The target is the Rho-binding antiterminator from Bacteroidota.

Target sequence: MATAPYKPISCSFYDELEAHATTGQPCTLTYRTEPDTPPSTYHGIIQDLYIRDKVEYLRLQDGFELRLDNLLALDDKELRNYC

Starting minibinder: SIQRNYREAKRMFEPAMREFRRLLPRYGRSPAARKRIYDIAMRLLEEAREEALRSASSESLREMYERVARRERKRIRYEIAKFVMVLEAEELNN

Backbone model:
């Protein structure tokens, strides 16, 4: 039985992040870093998207960084709606 | 608008990105082949960038072409990194 290869977040959700990074639109990120905690929000402009040590990240213009696997929503676009 | 310019710029680079996405899974299993595919993709993106800039009807569209070109070059590196992770997972399972 083969293990599944790494699956990034949805391609179409990643495309939304990329569009925001490229156009410079302010956005609100909703995320959760610890299980069973309330989600957090953060406002900013996405500066970059990258992979480091097999983990996907974003960085905002103010230096805030977030793992993409912690992301729950971009503005009103929820990740779970992007399969 | 910014969104219209973004969509137009994405269309200009899509043929280059489509060719890159065709080549990588078929021929990119060795590091040397991935390097050659990377170089091909960068050349195709540069050709598309030059064509886009020749056709630009406004400064705002020209700026968007440059932004999208930079973004697509980053996207190629990102997709190669993901492909390598898939290959490494396959080796561990074999």
């Amino acid at each position: 039985m083969a293990t599944a290869p790494y699956k990034p977040i949805s391609c179409s959700f990643y495309d939304e992040l990329e569009a925001h990074a490229t156009t410079g639109q302010p956005c609100t990120l909703t995320y959760r870093t610890e299980p069973d905690t309330p989600p957090s929000t953060y406002h900013g402009i996405i500066q970059d998207l990258y992979i480091r040590d097999k983990v996907e990240y974003l960085r905002l213009q103010d230096g805030f960084e977030l793992r993409l696997d912690n992301l729950l929503a971009l503005d009103d676009k929820e990740l779970r709606n992007y399969c | 608008s910014i969104q219209r310019n973004y969509r137009e710029a994405k269309r200009m680079f899509e043929p280059a990105m489509r060719e890159f996405r065709r080549l990588l899974p078929r021929y990119g299993r060795s590091p040397a082949a991935r390097k050659r595919i990377y170089d091909i993709a960068m050349r195709l993106l540069e050709e598309a960038r030059e064509e886009a800039l020749r056709s630009a009807s406004s400064e705002s569209l020209r700026e968007m072409y440059e932004r999208v070109a930079r973004r697509e070059r980053k996207r190629i590196r990102y997709e190669i990194a993901k492909f390598v992770m898939v290959l490494e997972a396959e080796e561990l399972n074999n």

Every structure here is a prediction, and every binding outcome is inferred from those structures rather than measured.

## Step 1: Lys82Gly

Lys82Gly ranks lower than the starting design, which remains the incumbent. Lys82, on binder helix 3, rests against target Pro8. Glycine has no side chain to do this, and nearby binder Met85 also loses its packing against target Ile51. The lost packing is a likely cause, perhaps compounded by glycine's poor helix propensity.

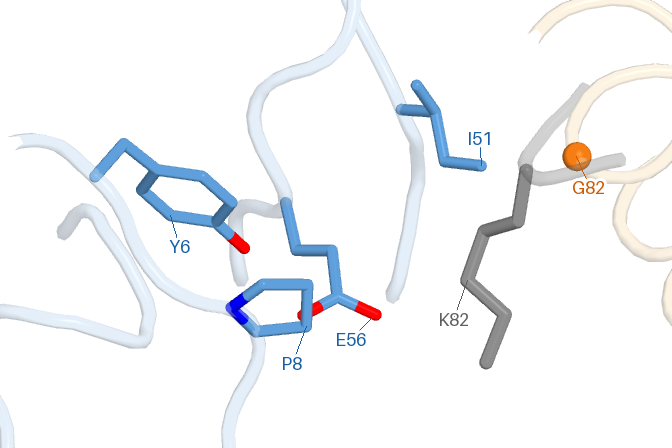
Lys82Gly, with the old side chain in gray, the new residue in orange, and target Tyr6, Pro8, Ile51 and Glu56 in blue. Dashes in these pictures mark polar contacts in a single prediction; the text counts only contacts that most of the models share.

## Step 2: Arg75Ala

Arg75Ala is predicted to diminish binding and is dropped. From helix 3, Arg75 lies against target Tyr14 and Glu18 and forms salt bridges with Asp15 and Glu18. Alanine keeps none of this. Binder Arg71 takes up a salt bridge to Glu18 while binder Lys10 loses its own, a reshuffle that apparently cannot replace a long cation on this acidic patch.

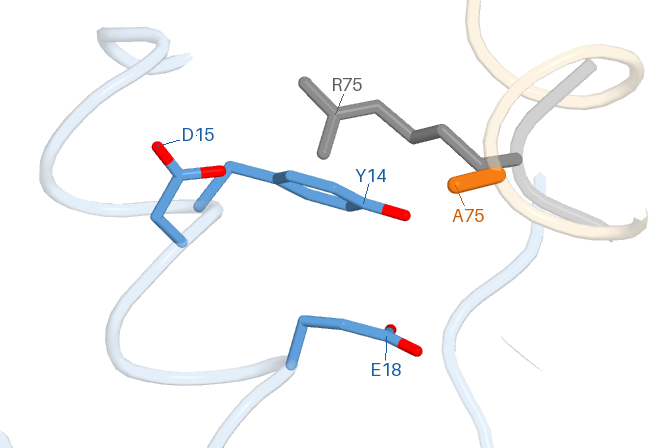
Arg75Ala beside target Tyr14, Asp15 and Glu18.

## Step 3: Lys10Phe

Predicted affinity is lower with Lys10Phe, so the incumbent stays. The helix 1 lysine pairs with target Glu18, whereas phenylalanine finds no lasting partner. The salt bridge from binder Arg71 to target Asp48 also disappears, so the design seems to give up charge pairing without gaining any packing.

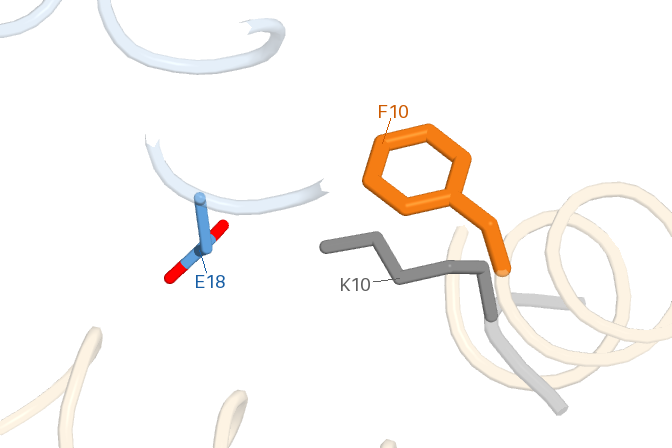
Lys10Phe and target Glu18.

## Step 4: Tyr6Asn

Tyr6Asn, on binder helix 1, ranks far lower and is discarded. The tyrosine covers target Ala19, Thr22 and Thr23, small residues whose methyl groups suit a broad ring. The variant cannot be placed on the target with confidence, so its contacts are unknown. Asparagine is plausibly too small and polar for this surface.

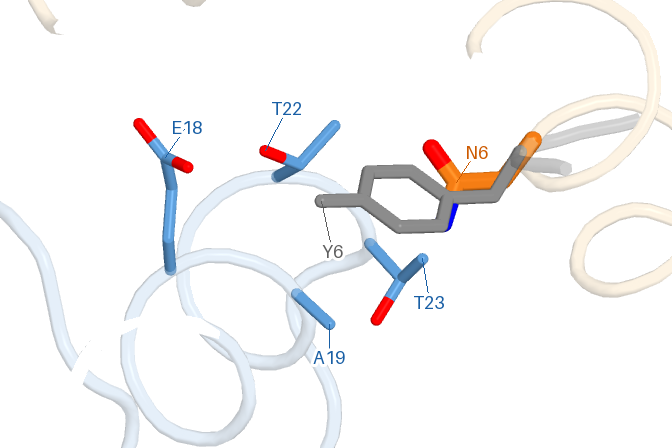
Binder Tyr6Asn with target Glu18, Ala19, Thr22 and Thr23.

## Step 5: Arg71Glu

Arg71Glu is predicted to be strongly deleterious, and arginine stays. In the incumbent, this helix 3 residue lies along target Glu18 and pairs with target Asp48. No reliable binding geometry emerges for the variant, but placing a carboxylate between two others would be expected to turn attraction into repulsion.

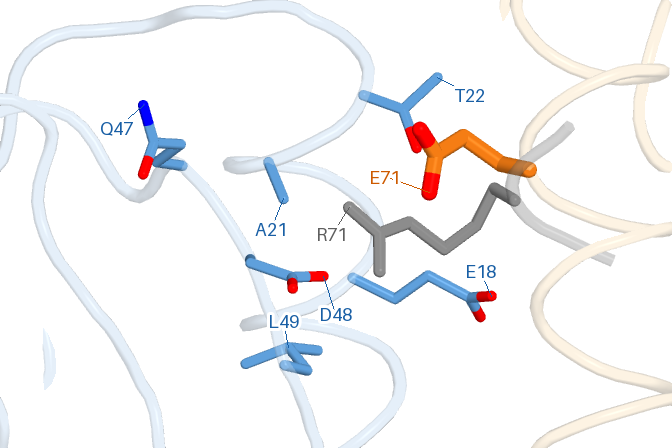
Arg71Glu among target Glu18, Ala21, Thr22, Gln47, Asp48 and Leu49.

## Step 6: Gln3Asn

Gln3Asn ranks higher and becomes the incumbent. At this helix 1 position, both amides hydrogen-bond to target Gln25, so the contacts do not explain the gain. The shorter side chain may give up less freedom on binding, though that is a guess.

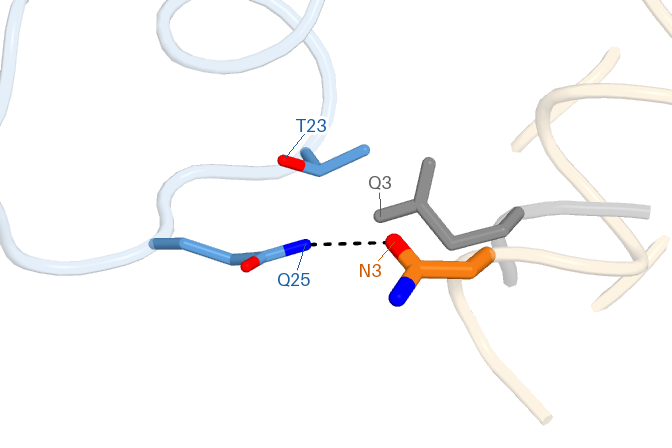
Gln3Asn near target Thr23 and Gln25.

## Step 7: Asn5Leu and Lys82Arg

Together, Asn5Leu and Lys82Arg are predicted to boost binding, and both are carried forward. Arg82 keeps the contact with target Pro8, adding a hydrogen bond to the backbone of target Ile9 and a salt bridge to Glu56. Its branched guanidinium group is well suited to serving several partners. Elsewhere, binder Ile2 gains packing against target Gln25.

Position 5, on helix 1, has no persistent target contact before or after. The contacts therefore point to Arg82, but leucine could help by stabilizing its helix, and the two effects are not separated.

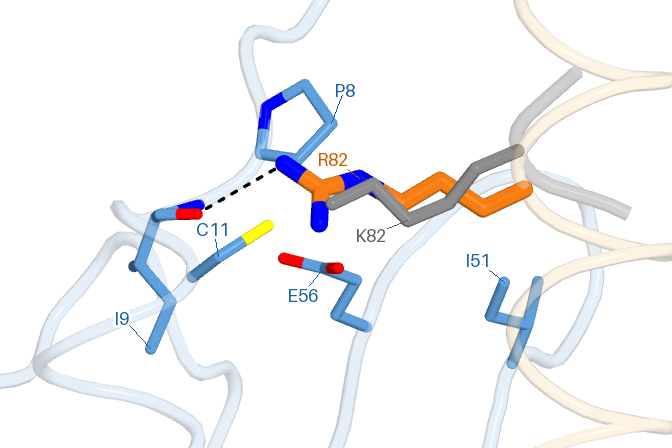
Lys82Arg with target Pro8, Ile9, Cys11, Ile51 and Glu56.

## Step 8: Lys10Glu and Arg67Asn

With Lys10Glu and Arg67Asn, the design is expected to be a much weaker binder, and neither is kept. Glu10 loses the salt bridge to target Glu18 and adds negative charge near an acidic surface. On helix 3, Arg67 hydrogen-bonds to the backbone of target Thr22 and Thr23, while the shorter asparagine only grazes Thr22. This step alone cannot divide the cost between them.

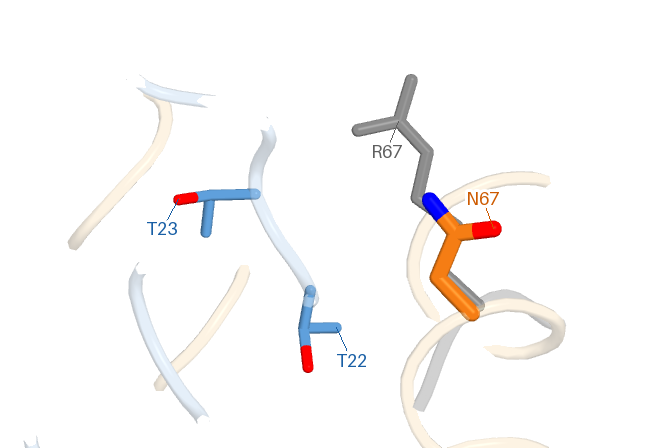
Arg67Asn beside target Thr22 and Thr23.

## Step 9: Asn3His and Arg71Tyr

The pair Asn3His and Arg71Tyr ranks far below the incumbent and is dropped. By now Asn3 only brushes target Thr23 and Gln25, and histidine makes similarly faint contact with Gln25. Binder Ile2 loses its packing there too.

Tyr71 settles against target Glu18, Ala21 and Thr22 and hydrogen-bonds to the Gln47 backbone, but gives up the Asp48 salt bridge. Read with step 5, this suggests that positive charge matters more here than extra packing, although His3 may share the blame.

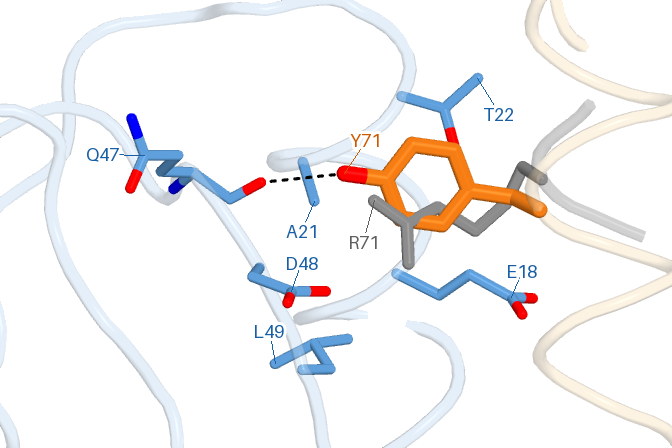
Arg71Tyr among target Glu18, Ala21, Thr22, Gln47, Asp48 and Leu49.

## Step 10: Glu72Gln and Glu79Phe

Predicted affinity is far higher with Glu72Gln and Glu79Phe, and both helix 3 substitutions join the incumbent. Glu72 sits close to the like charge of target Glu18, and the neutral amide turns that encounter into a hydrogen bond. Glu79 has no stable partner, whereas Phe79 packs against target Cys11 and Tyr14.

Binder Arg71 also gains a hydrogen bond to Tyr14 and a salt bridge to Glu18, which binder Lys10 releases. Relief of repulsion and burial of nonpolar surface could both contribute.

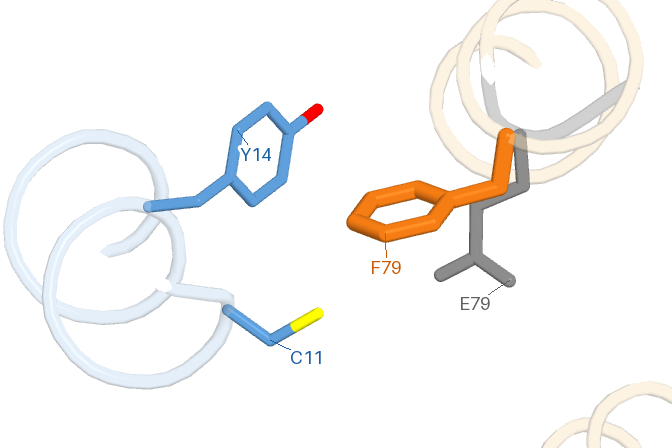
Glu79Phe with target Cys11 and Tyr14.

## Step 11: Glu88Asp

Glu88Asp is predicted to be roughly neutral, so the incumbent keeps glutamate. Either acid forms a salt bridge from helix 3 to target Lys54. That lysine sits in a loop and is probably flexible enough to accommodate a shorter partner.

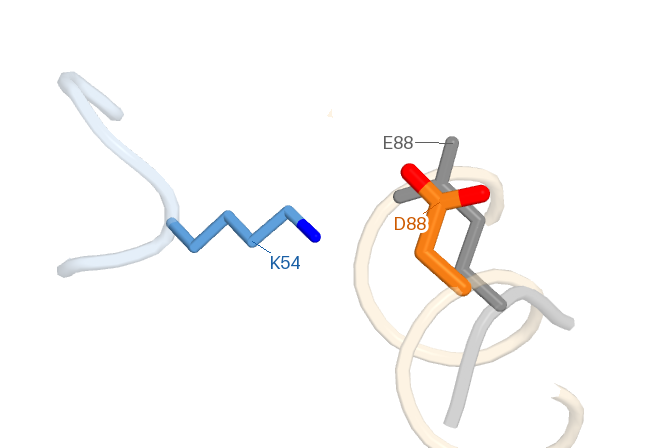
Glu88Asp and target Lys54.

## Step 12: Arg67Tyr and Arg82Trp

Combining Arg67Tyr with Arg82Trp is predicted to diminish binding sharply, and both arginines stay. The modelled complex is too uncertain to show new contacts. In the incumbent, Arg67 bonds to the target backbone at Thr22 and Thr23, and Arg82 engages target Pro8, Ile9 and Glu56. Bulky neutral rings probably cannot reproduce that polar network, though either substitution could dominate the loss.

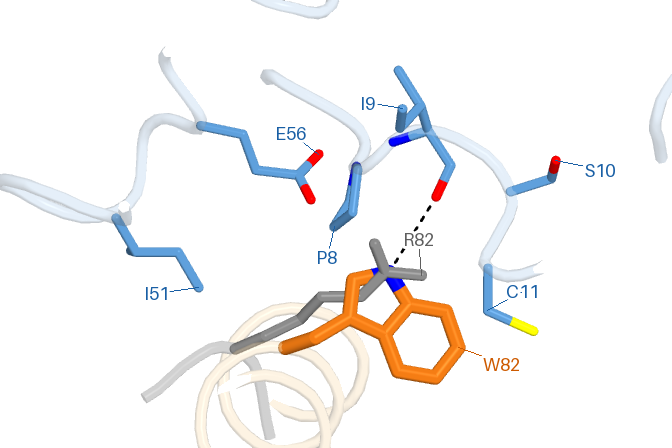
Arg82Trp with target Pro8, Ile9, Ser10, Cys11, Ile51 and Glu56.

## Step 13: Tyr78Asn

Tyr78Asn ranks much lower and is not retained. From helix 3, Tyr78 nestles among target Tyr14, Leu49, Tyr50, Ile51 and Glu56, hydrogen-bonding to the last. Asparagine offers only a hydrogen bond to the Leu49 backbone, presumably leaving this largely hydrophobic site underfilled.

The effect spreads along the binder helix: Arg71 loses its bond to target Tyr14, and Gln72 and Arg75 lose their polar links to target Glu18. The ring may therefore help seat the whole helix.

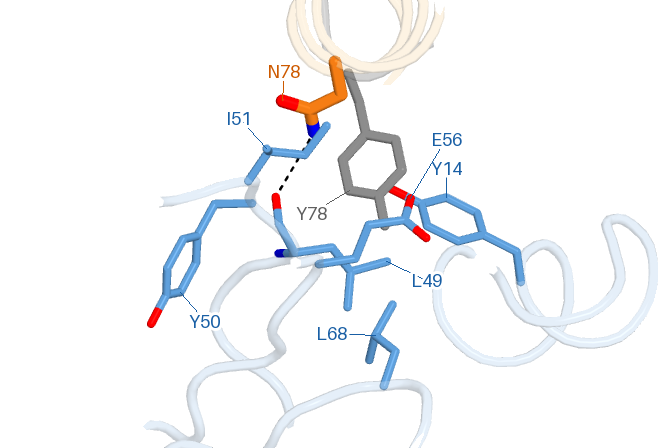
Tyr78Asn among target Tyr14, Leu49, Tyr50, Ile51, Glu56 and Leu68.

## Step 14: Ile2Arg and Glu88Arg

Ile2Arg with Glu88Arg is expected to give a far weaker binder, leaving the incumbent unchanged. On helix 1, Arg2 trades isoleucine's packing against target Thr23 and Gln25 for a hydrogen bond to the Thr23 backbone. Arg88 replaces a salt bridge with a like charge beside target Lys54.

Binder Arg67 and Arg71 gain packing against target Thr22, but each loses a hydrogen bond, as does binder Gln72. Repulsion at Lys54 is a natural suspect, though it is not tested alone.

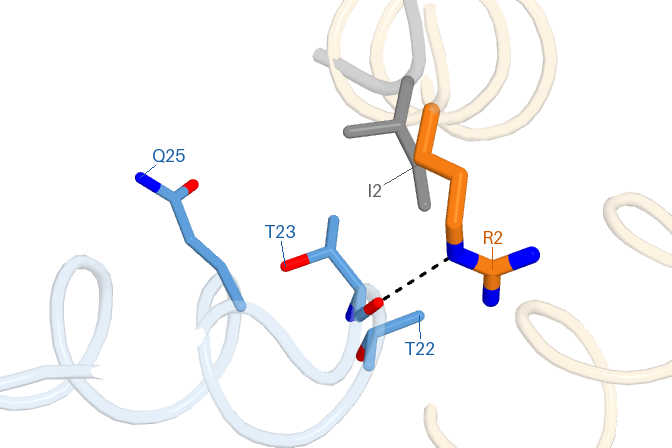
Ile2Arg near target Thr22, Thr23 and Gln25.

## Step 15: Arg67Glu

Arg67Glu ranks about level with the incumbent and is not adopted. Glutamate gives up the backbone hydrogen bonds to target Thr22 and Thr23 and simply leans on Thr22. Binder Lys10 regains its salt bridge to target Glu18, while binder Arg71 exchanges its polar links to Tyr14 and Glu18 for packing and a backbone hydrogen bond at target Ala21.

These shifts may compensate. The tolerance also hints that the losses in steps 8 and 12 owe more to Lys10Glu and Arg82Trp, although different residues occupy position 67 there.

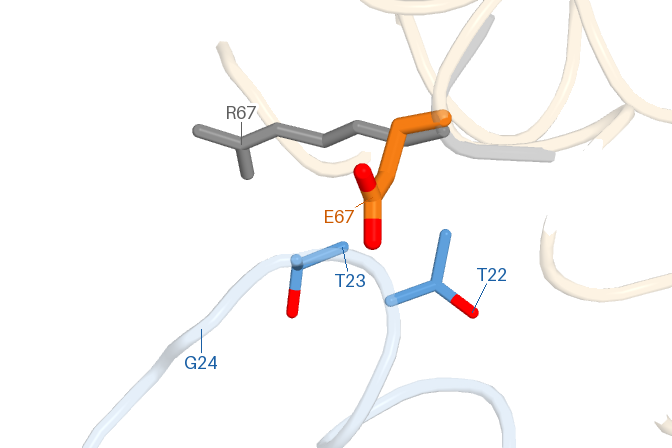
Arg67Glu beside target Thr22, Thr23 and Gly24.

## Step 16: Ile76Val and Phe79Glu

Predicted affinity is much lower with Ile76Val and Phe79Glu, so both are discarded. Position 76, on helix 3, makes no sustained target contact with either side chain. Restoring Glu79 removes the packing against target Cys11 and Tyr14. Binder Arg71 also loses its polar links to Tyr14 and Glu18, and binder Tyr78 parts from target Leu49. This supports a role for Phe79 in step 10, though Val76 might disturb the binder's own packing.

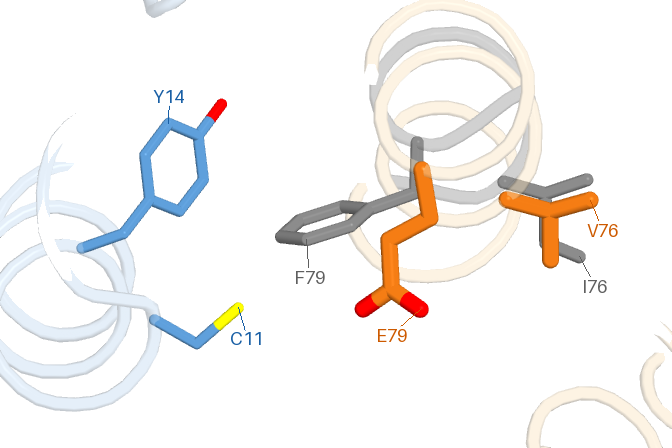
Phe79Glu and Ile76Val with target Cys11 and Tyr14.

## Step 17: Gln72Asn

Gln72Asn is predicted to be highly deleterious, and glutamine stays. One methylene shorter, asparagine no longer hydrogen-bonds to target Glu18. Binder Arg75 loses its salt bridge to that residue, Arg71 its bond to target Tyr14, and Phe79 its contact with target Cys11. Being neutral thus seems insufficient at position 72, where the amide apparently needs enough reach as well.

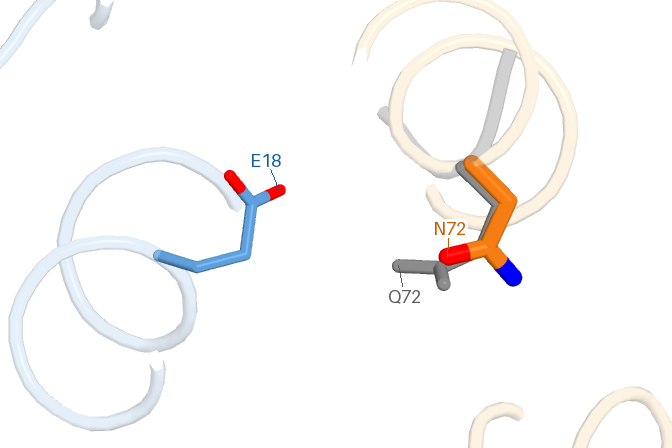
Gln72Asn and target Glu18.

## The overall best design

The incumbent from step 10 is the best design and ranks far higher than the start, with a confidently predicted interface. It carries Gln3Asn, Asn5Leu, Glu72Gln, Glu79Phe and Lys82Arg.

Final sequence: SINRLYREAKRMFEPAMREFRRLLPRYGRSPAARKRIYDIAMRLLEEAREEALRSASSESLREMYERVARRQRKRIRYFIARFVMVLEAEELNN

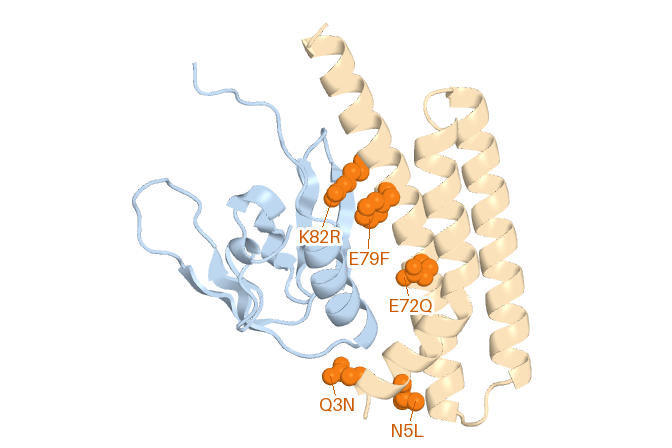
The final complex, with the target in pale blue, the binder in pale orange, and side chains that differ from the start as orange spheres.

## What this target wants

The predictions favor a binder whose helix 3 presents aromatic rings flanked by long polar side chains. Binder Tyr78 fills the site around target Tyr14, Leu49 and Ile51, and Phe79 covers target Cys11 and Tyr14. On helix 1, binder Tyr6 supplies another ring over target Ala19, Thr22 and Thr23, with Ile2 packing alongside.

Around these rings, complementary charge is preferred. Binder Arg71 and Arg75 face the acidic group of target Asp15, Glu18 and Asp48, Gln72 reaches Glu18 with a neutral amide, and Arg82 links target Glu56 to the Ile9 backbone. Either acid serves at binder position 88, opposite target Lys54, and position 67 accepts glutamate as well as arginine. Binder Lys74 and Met85 also contact the target but are never varied.

The predictions argue against shrinking the aromatic anchors, shortening Gln72, or stripping the positive charge from binder positions 71, 75 and 82. Replacing Lys10 also fares poorly in the backgrounds tried. More tentatively, they favor keeping acids away from target Glu18 and bases away from target Lys54.